Client: The target is an RNA-binding S4 domain protein from Bacillota, possibly just one domain of it, and the binder is an 83-residue minibinder.

Target sequence: MEYKQKEVNITSEFIKLDSLLKFAGIVETGGIGKEIILEERIKVNGEVCTMRGKKIRPGDKVQIDEIKTELVIK

Starting design: SEERRRRRRERRRFLFKLLDRFVEEEEENGGENREERRRREREIAEEAFRELRRRGYEDEFIRENIREILHFLDLYFELREDQ

This is the structural model for those sequences.
């Protein structure tokens, strides 16, 4: 499973998972972003996450299966 | 209703499977040029349109769903291309 990495810089203590997807430009609307999370297509630090409000912090890694991409949060 | 929620879930899974198939084929074949990529994108969009139309969805709604799928493909390619 070869994923392309993309760095995402946040200036807050954390960002919620669904907000991260919008912030990083992964989704343009909230509808499909929610569906991706609920359909178990997102892994946080290697584990599937279905919580839209999961707090993502600097140092976390978020994999998006649909586009074979891993967001590296800084 | 539960029927509407079930239909929505089934539609989303169908669309995600189309997206997964496209990306997997691209990863295996290496995607040789932009014209071939656009042809494959059109084929996926046409398949999605025909199937969702068959399921009774309105054309405008179908086009919105296809736009979202194509956005994911654009992102996939953008992240792999040098700027």
């Amino acid at each position: 499973m070869e994923y392309k990495q993309k760095e995402v810089n946040i200036t807050s203590e954390f960002i919620k998972l669904d907000s991260l997807l919008k912030f990083a430009g992964i989704v343009e609307t909230g509808g499909i972003g929610k569906e991706i999370i609920l359909e178990e297509r997102i892994k946080v630090n290697g584990e599937v996450c279905t919580m839209r409000g999961k707090k993502i912090r600097p140092g976390d890694k978020v994999q998006i299966d649909e586009i074979k991409t891993e967001l590296v949060i800084k | 209703s539960e029927e509407r929620r079930r239909r929505r879930r089934e539609r989303r899974r169908f669309l995600f499977k189309l997206l997964d198939r496209f990306v997997e084929e691209e990863e295996e074949n290496g995607g040789e040029n932009r014209e071939e990529r656009r042809r494959r994108e059109r084929e996926i969009a046409e398949e999605a349109f025909r199937e969702l139309r068959r399921r009774g969805y309105e054309d405008e709604f179908i086009r919105e769903n296809i736009r979202e799928i194509l956005h994911f493909l654009d992102l996939y390619f953008e992240l792999r291309e040098d700027q």

How does the binder sit?

Consultant: It uses helices 1 and 3. On helix 1, R12 lies against target E35, F16 covers target I32, E35, I36 and E39, and R13 and D20 form salt bridges with target E39 and R41. On helix 3, F72 and L75 meet a hydrophobic patch of target I26, V27, I32, I36 and I67, while L79 and R80 reach the target's strands. All structures and binding outcomes here are computed, not measured.

Client: What do R9→K and F72→T do to the binder?

Consultant: The variant ranks worse, so the start remains the baseline. R9 only grazes target E39, whereas F72 rests on target V27, I32 and I36. Small, polar threonine may cover that patch poorly, but the variant cannot be placed reliably and neither mutation is tested alone.

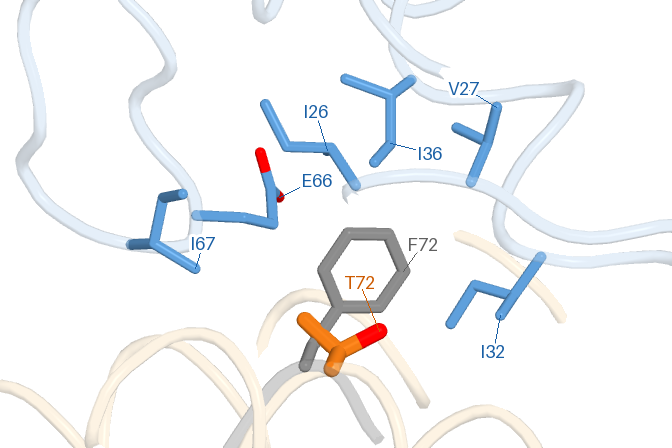
F72→T near target V27, I32 and I36, with the old side chain gray, the new one orange and target residues blue. In every panel, a dashed line is a polar contact in that particular model; the text goes by what most predictions agree on, which may be fewer bonds.

Client: And R12→I, on helix 1?

Consultant: Predicted affinity rises sharply, making this the baseline. Arginine touches target E35; isoleucine also reaches E39 and R41, probably fitting against the carbon stems of these charged side chains. Binder R8 gains a salt bridge with target E39, while binder D20 loses its bridge to R41.

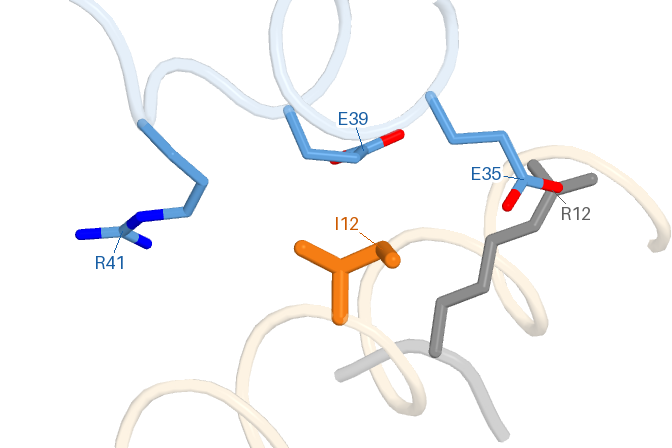
R12→I with target E35, E39 and R41.

Client: What about R9→F?

Consultant: It ranks far worse and is dropped. In the baseline, R9 forms a salt bridge with target E39. Phenylalanine keeps the contact but has no charge to offer, which likely contributes to the loss.

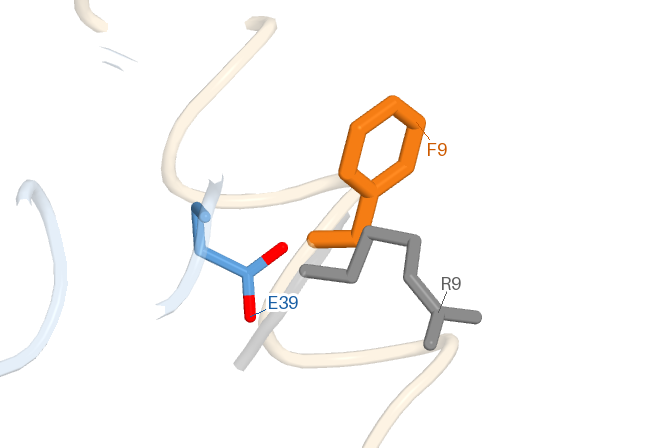
R9→F beside target E39.

Client: Suppose F16→V comes with E68→P?

Consultant: Predicted affinity falls steeply. F16 spans target I36, R41 and E66, but valine reaches only I36. On helix 3, proline gives up E68's hydrogen bond to the target E28 backbone and its contacts with V27 and I32, and may distort the helix. Either mutation could be responsible.

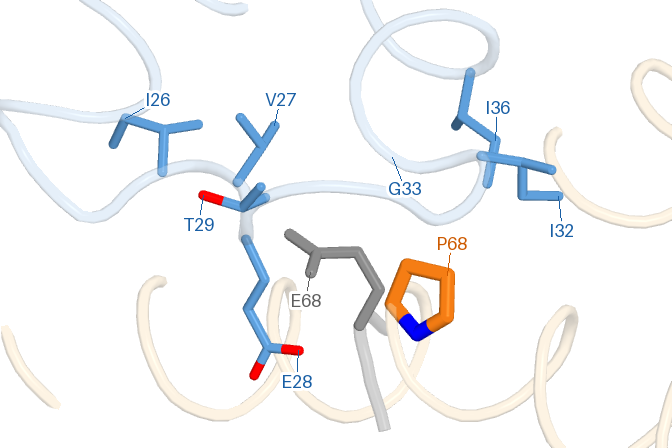
E68→P near target V27, E28, I32 and I36.

Client: How do R8→E and E64→Q fare?

Consultant: Far worse than the baseline. R8 lies along target E35, L38 and E39, pairing with E39; glutamate instead brings negative charge near E35. Glutamine at binder position 64 also loses a hydrogen bond to target T29. Repulsion is plausible, though not isolated.

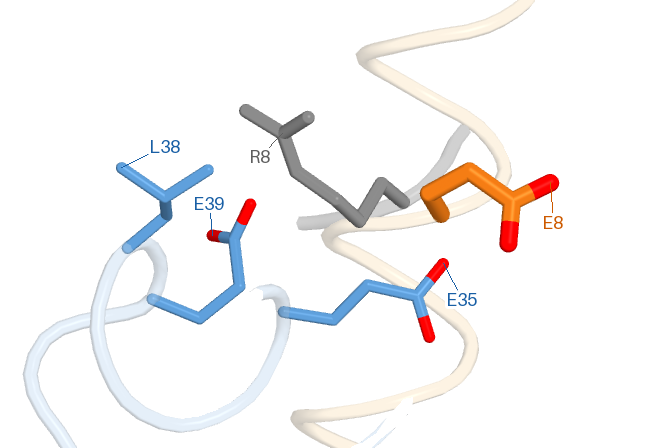
R8→E with target E35, L38 and E39.

Client: What happens with L79→E, on helix 3?

Consultant: The variant ranks worse. Leucine touches target K4, K6 and T69, and glutamate keeps only K4. Despite the lysines, no salt bridge appears, suggesting that this site prefers nonpolar contact with their stems.

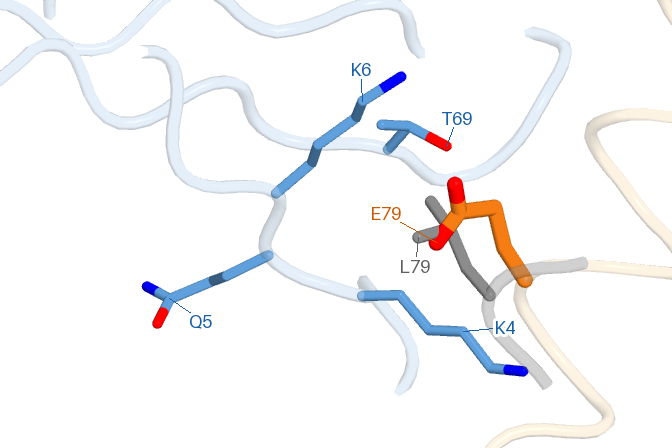
L79→E near target K4, K6 and T69.

Client: And E24→D with L75→V?

Consultant: Predicted affinity rises, and both mutations join the baseline. Binder position 24 goes from no lasting contact to brushing target K68. Valine at 75 keeps leucine's contact with target I67 and adds I26. That looks like a better hydrophobic fit, but the credit cannot be divided.

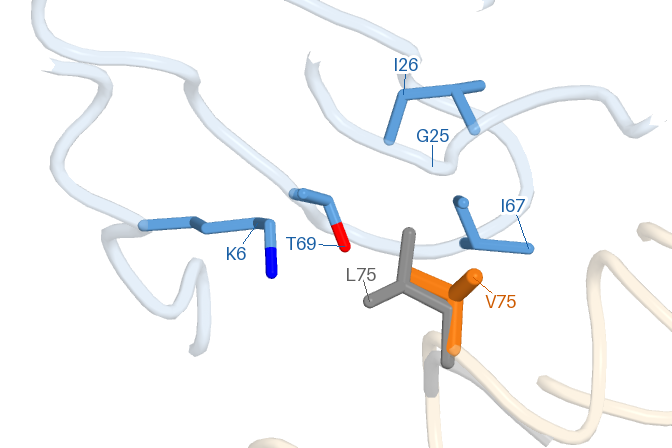
L75→V with target I26 and I67.

Client: What about R8→D and R9→Y?

Consultant: That pair ranks far worse. Tyrosine still touches target E39, as R9 does, but aspartate loses R8's salt bridge and sits near target E35. Both acidic replacements at position 8 thus suggest a charge mismatch, although each has a companion mutation.

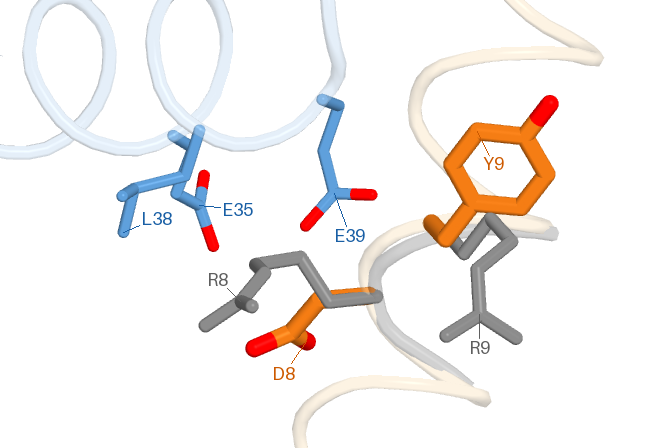
R8→D and R9→Y with target E35, L38 and E39.

Client: How about F72→M with L79→V?

Consultant: This variant ranks better and becomes the baseline. Methionine only skims target I26, V27, I36 and I67, where phenylalanine sits firmly. Valine keeps target K4 and K6 but lets go of T69. These lighter contacts do not explain the gain.

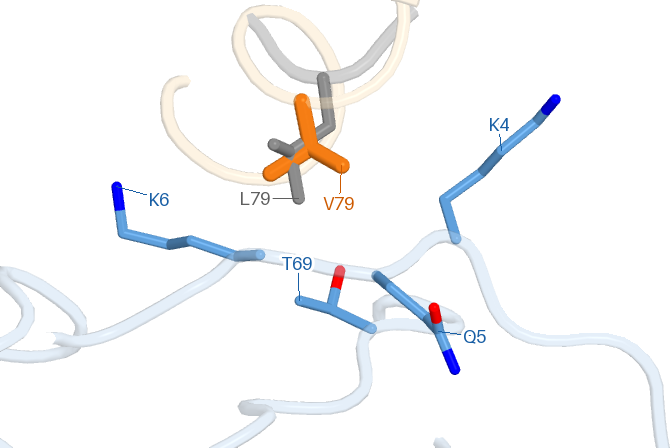
L79→V near target K4, K6 and T69.

Client: Does D20→G change anything?

Consultant: Predicted affinity holds level, so the baseline stays. Aspartate and glycine both make only marginal contact with target E66, so this side chain seems to contribute little.

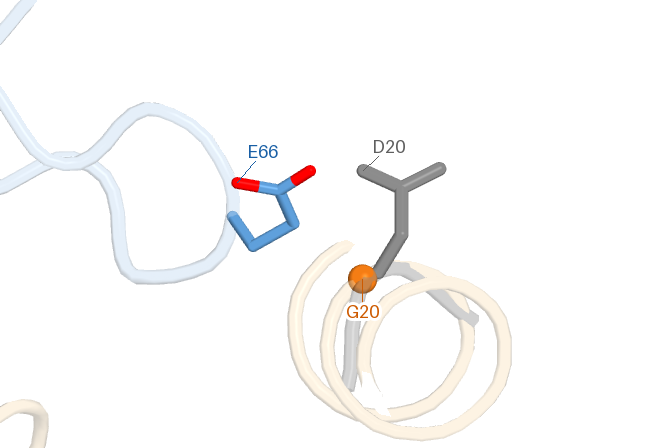
D20→G beside target E66.

Client: And I12→F together with V79→Y?

Consultant: It ranks far worse. Phenylalanine keeps target E35 and gains I32, but loses I36, E39 and R41, and binder R8's salt bridge moves from E39 to E35. Tyrosine trades target K4 for I26, T69 and a hydrogen bond to the A24 backbone. The bulky rings may shift the binder, though either could be the cause.

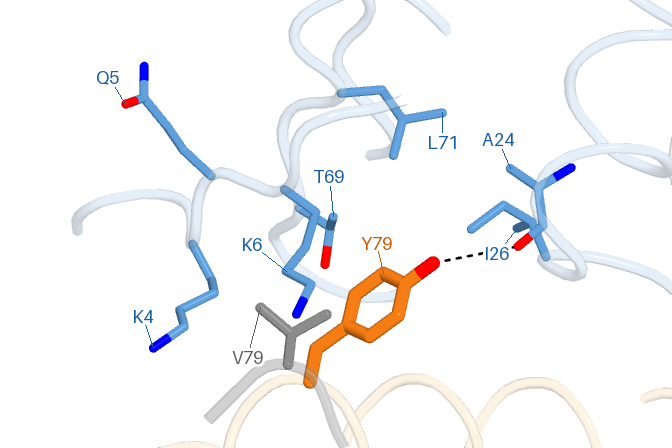
V79→Y near target K4, K6, A24, I26 and T69.

Client: What do I12→A and E68→Y give?

Consultant: A large fall in predicted affinity. Alanine scarcely reaches target E35 and E39 and misses I36 and R41. Baseline E68 hydrogen-bonds to the backbone of target E28 and T29, despite the like charge on E28; tyrosine retains only contact with target I32. Both helices appear to lose support.

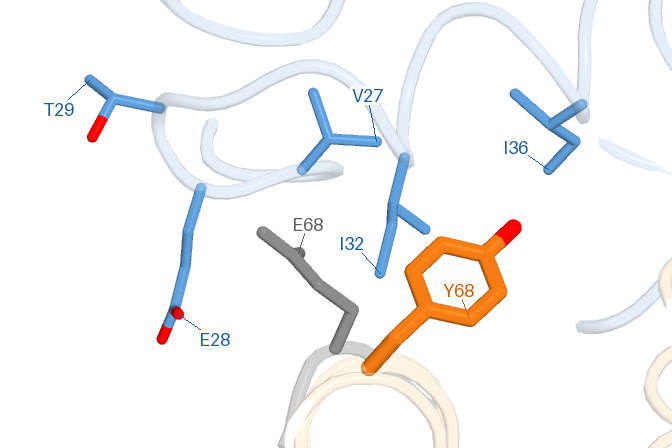
E68→Y with target V27, E28, T29 and I32.

Client: What about F14→I, on helix 1?

Consultant: It ranks about the same and is not kept. Neither side chain makes lasting contact with the target, which probably explains the indifference.

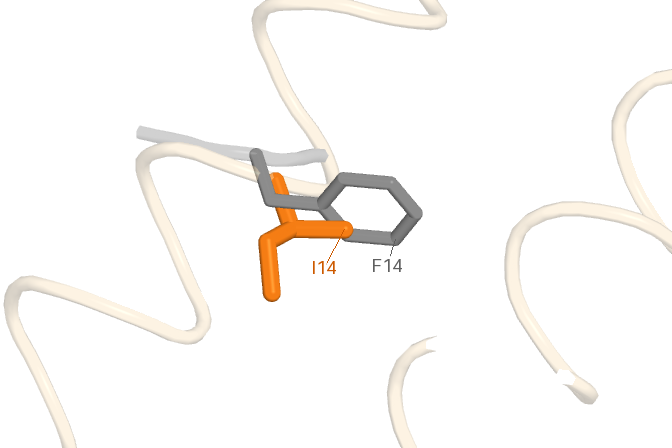
F14→I, with no target residue close enough to draw.

Client: And L73→I with R80→A?

Consultant: Predicted affinity hardly moves. Binder position 73 stays off the interface. Alanine at 80 still touches target K4 but loses the hydrogen bond to the K68 backbone, so that bond seems dispensable here.

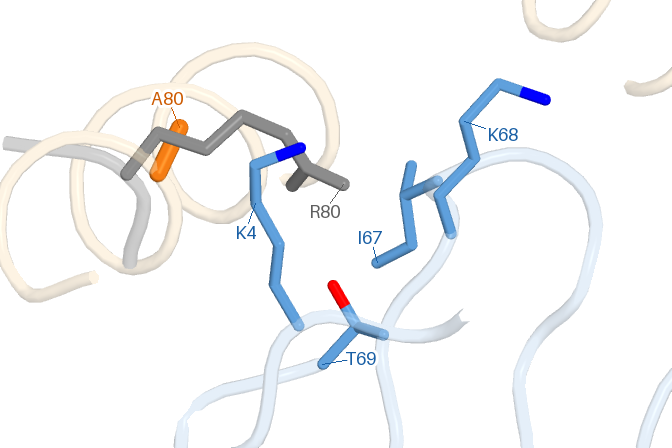
R80→A near target K4 and K68.

Client: Suppose D20→G is paired with E46→A?

Consultant: The variant ranks level with the baseline. Position 20 again just brushes target E66, and position 46, on helix 2, has no stable target contact before or after.

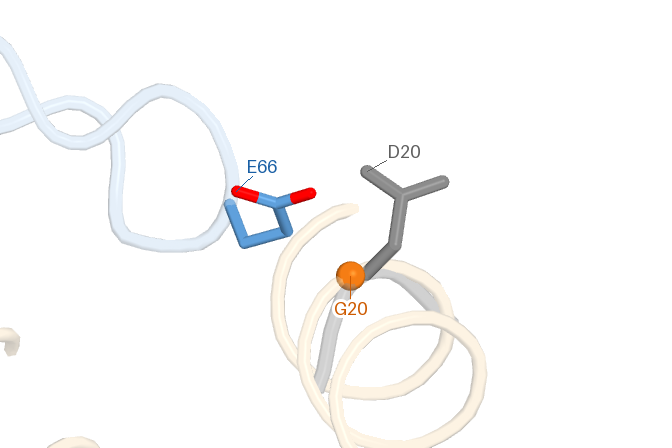
D20→G with target E66.

Client: How do I12→V and F16→G fare?

Consultant: Predicted affinity drops heavily. Of isoleucine's target partners, valine keeps only E39, and glycine gives up F16's hold on target I36 and R41, leaving a faint touch on E66. Shrinking these neighbours likely hollows out helix 1's binding face, and glycine may also loosen the helix.

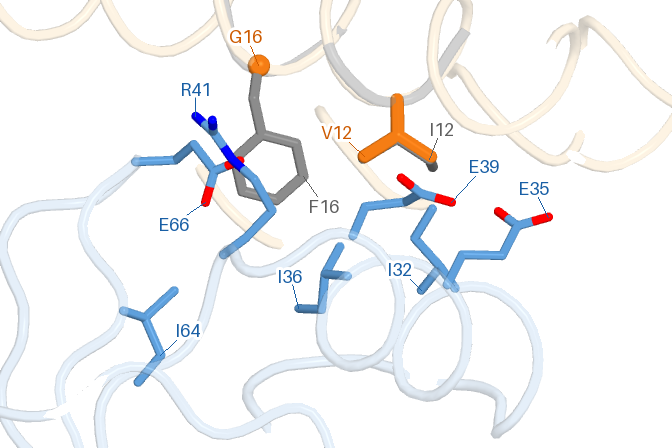
I12→V and F16→G near target E35, I36, E39, R41 and E66.

Client: What does R13→S do?

Consultant: The ranking is essentially unchanged. R13 pairs with target E39 in the starting design, but in this baseline it has no lasting contact, and neither does serine.

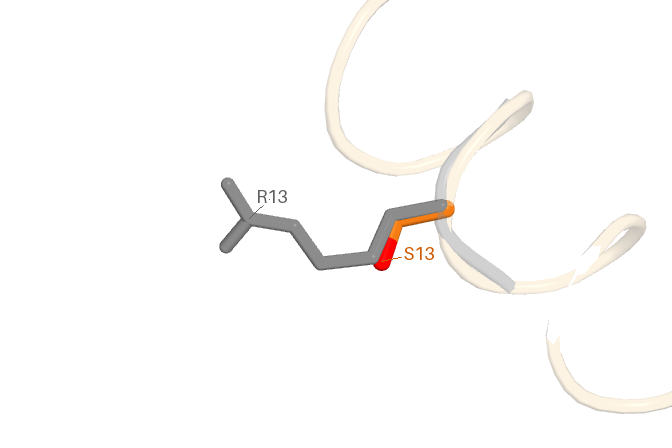
R13→S, with no target residue near enough to show.

Client: And R13→S with R38→E?

Consultant: Predicted affinity stays about the same, and the baseline stands. Serine grazes target R41, which binder I12 no longer touches. Binder position 38, on helix 2, stays clear of the target with either charge.

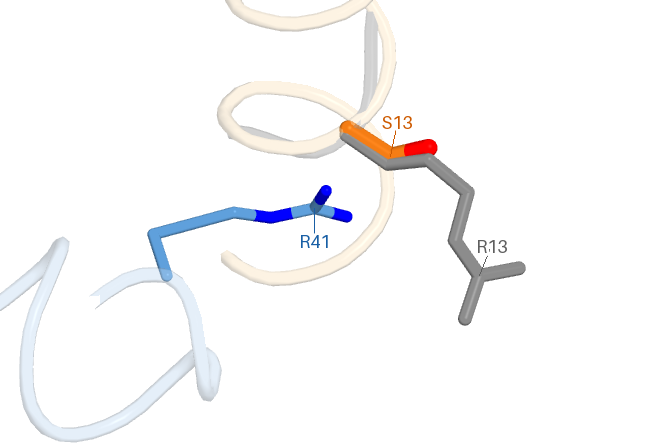
R13→S beside target R41.

Client: Which design comes out best overall?

Consultant: The one carrying R12→I, E24→D, F72→M, L75→V and L79→V. It ranks far better than the start, and its interface is predicted with confidence.

Final design: SEERRRRRRERIRFLFKLLDRFVDEEEENGGENREERRRREREIAEEAFRELRRRGYEDEFIRENIREILHMLDVYFEVREDQ

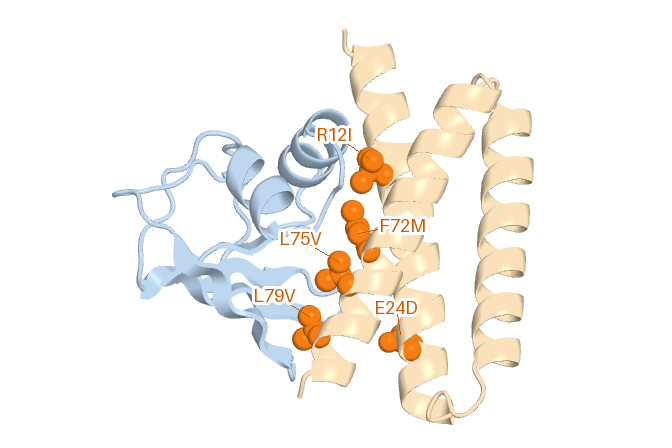
The whole final complex, with the target pale blue, the binder pale orange and side chains that differ from the start as orange spheres.

Client: So what does this target want from a binder?

Consultant: On helix 1, the predictions favor arginines at 8 and 9 beside the target's acidic E35 and E39, isoleucine at 12 across target E35, I36, E39 and R41, and a large hydrophobic residue such as phenylalanine at 16. On helix 3, they favor glutamate at 68 for hydrogen bonds to the target's E28–T29 loop, and moderate-sized nonpolar side chains: methionine at 72 and valine at 75 near target I26 and I67, and valine at 79 against target K4 and K6. Binder positions 13, 14, 20, 38, 46, 73 and 80 tolerate the replacements tried.

The predictions argue most directly against phenylalanine at 9 and glutamate at 79. With less certainty, because those mutations come in pairs, they also discourage acids at 8, shrinking 12 or 16, aromatic rings at 12 or 79, threonine at 72, and proline or tyrosine at 68.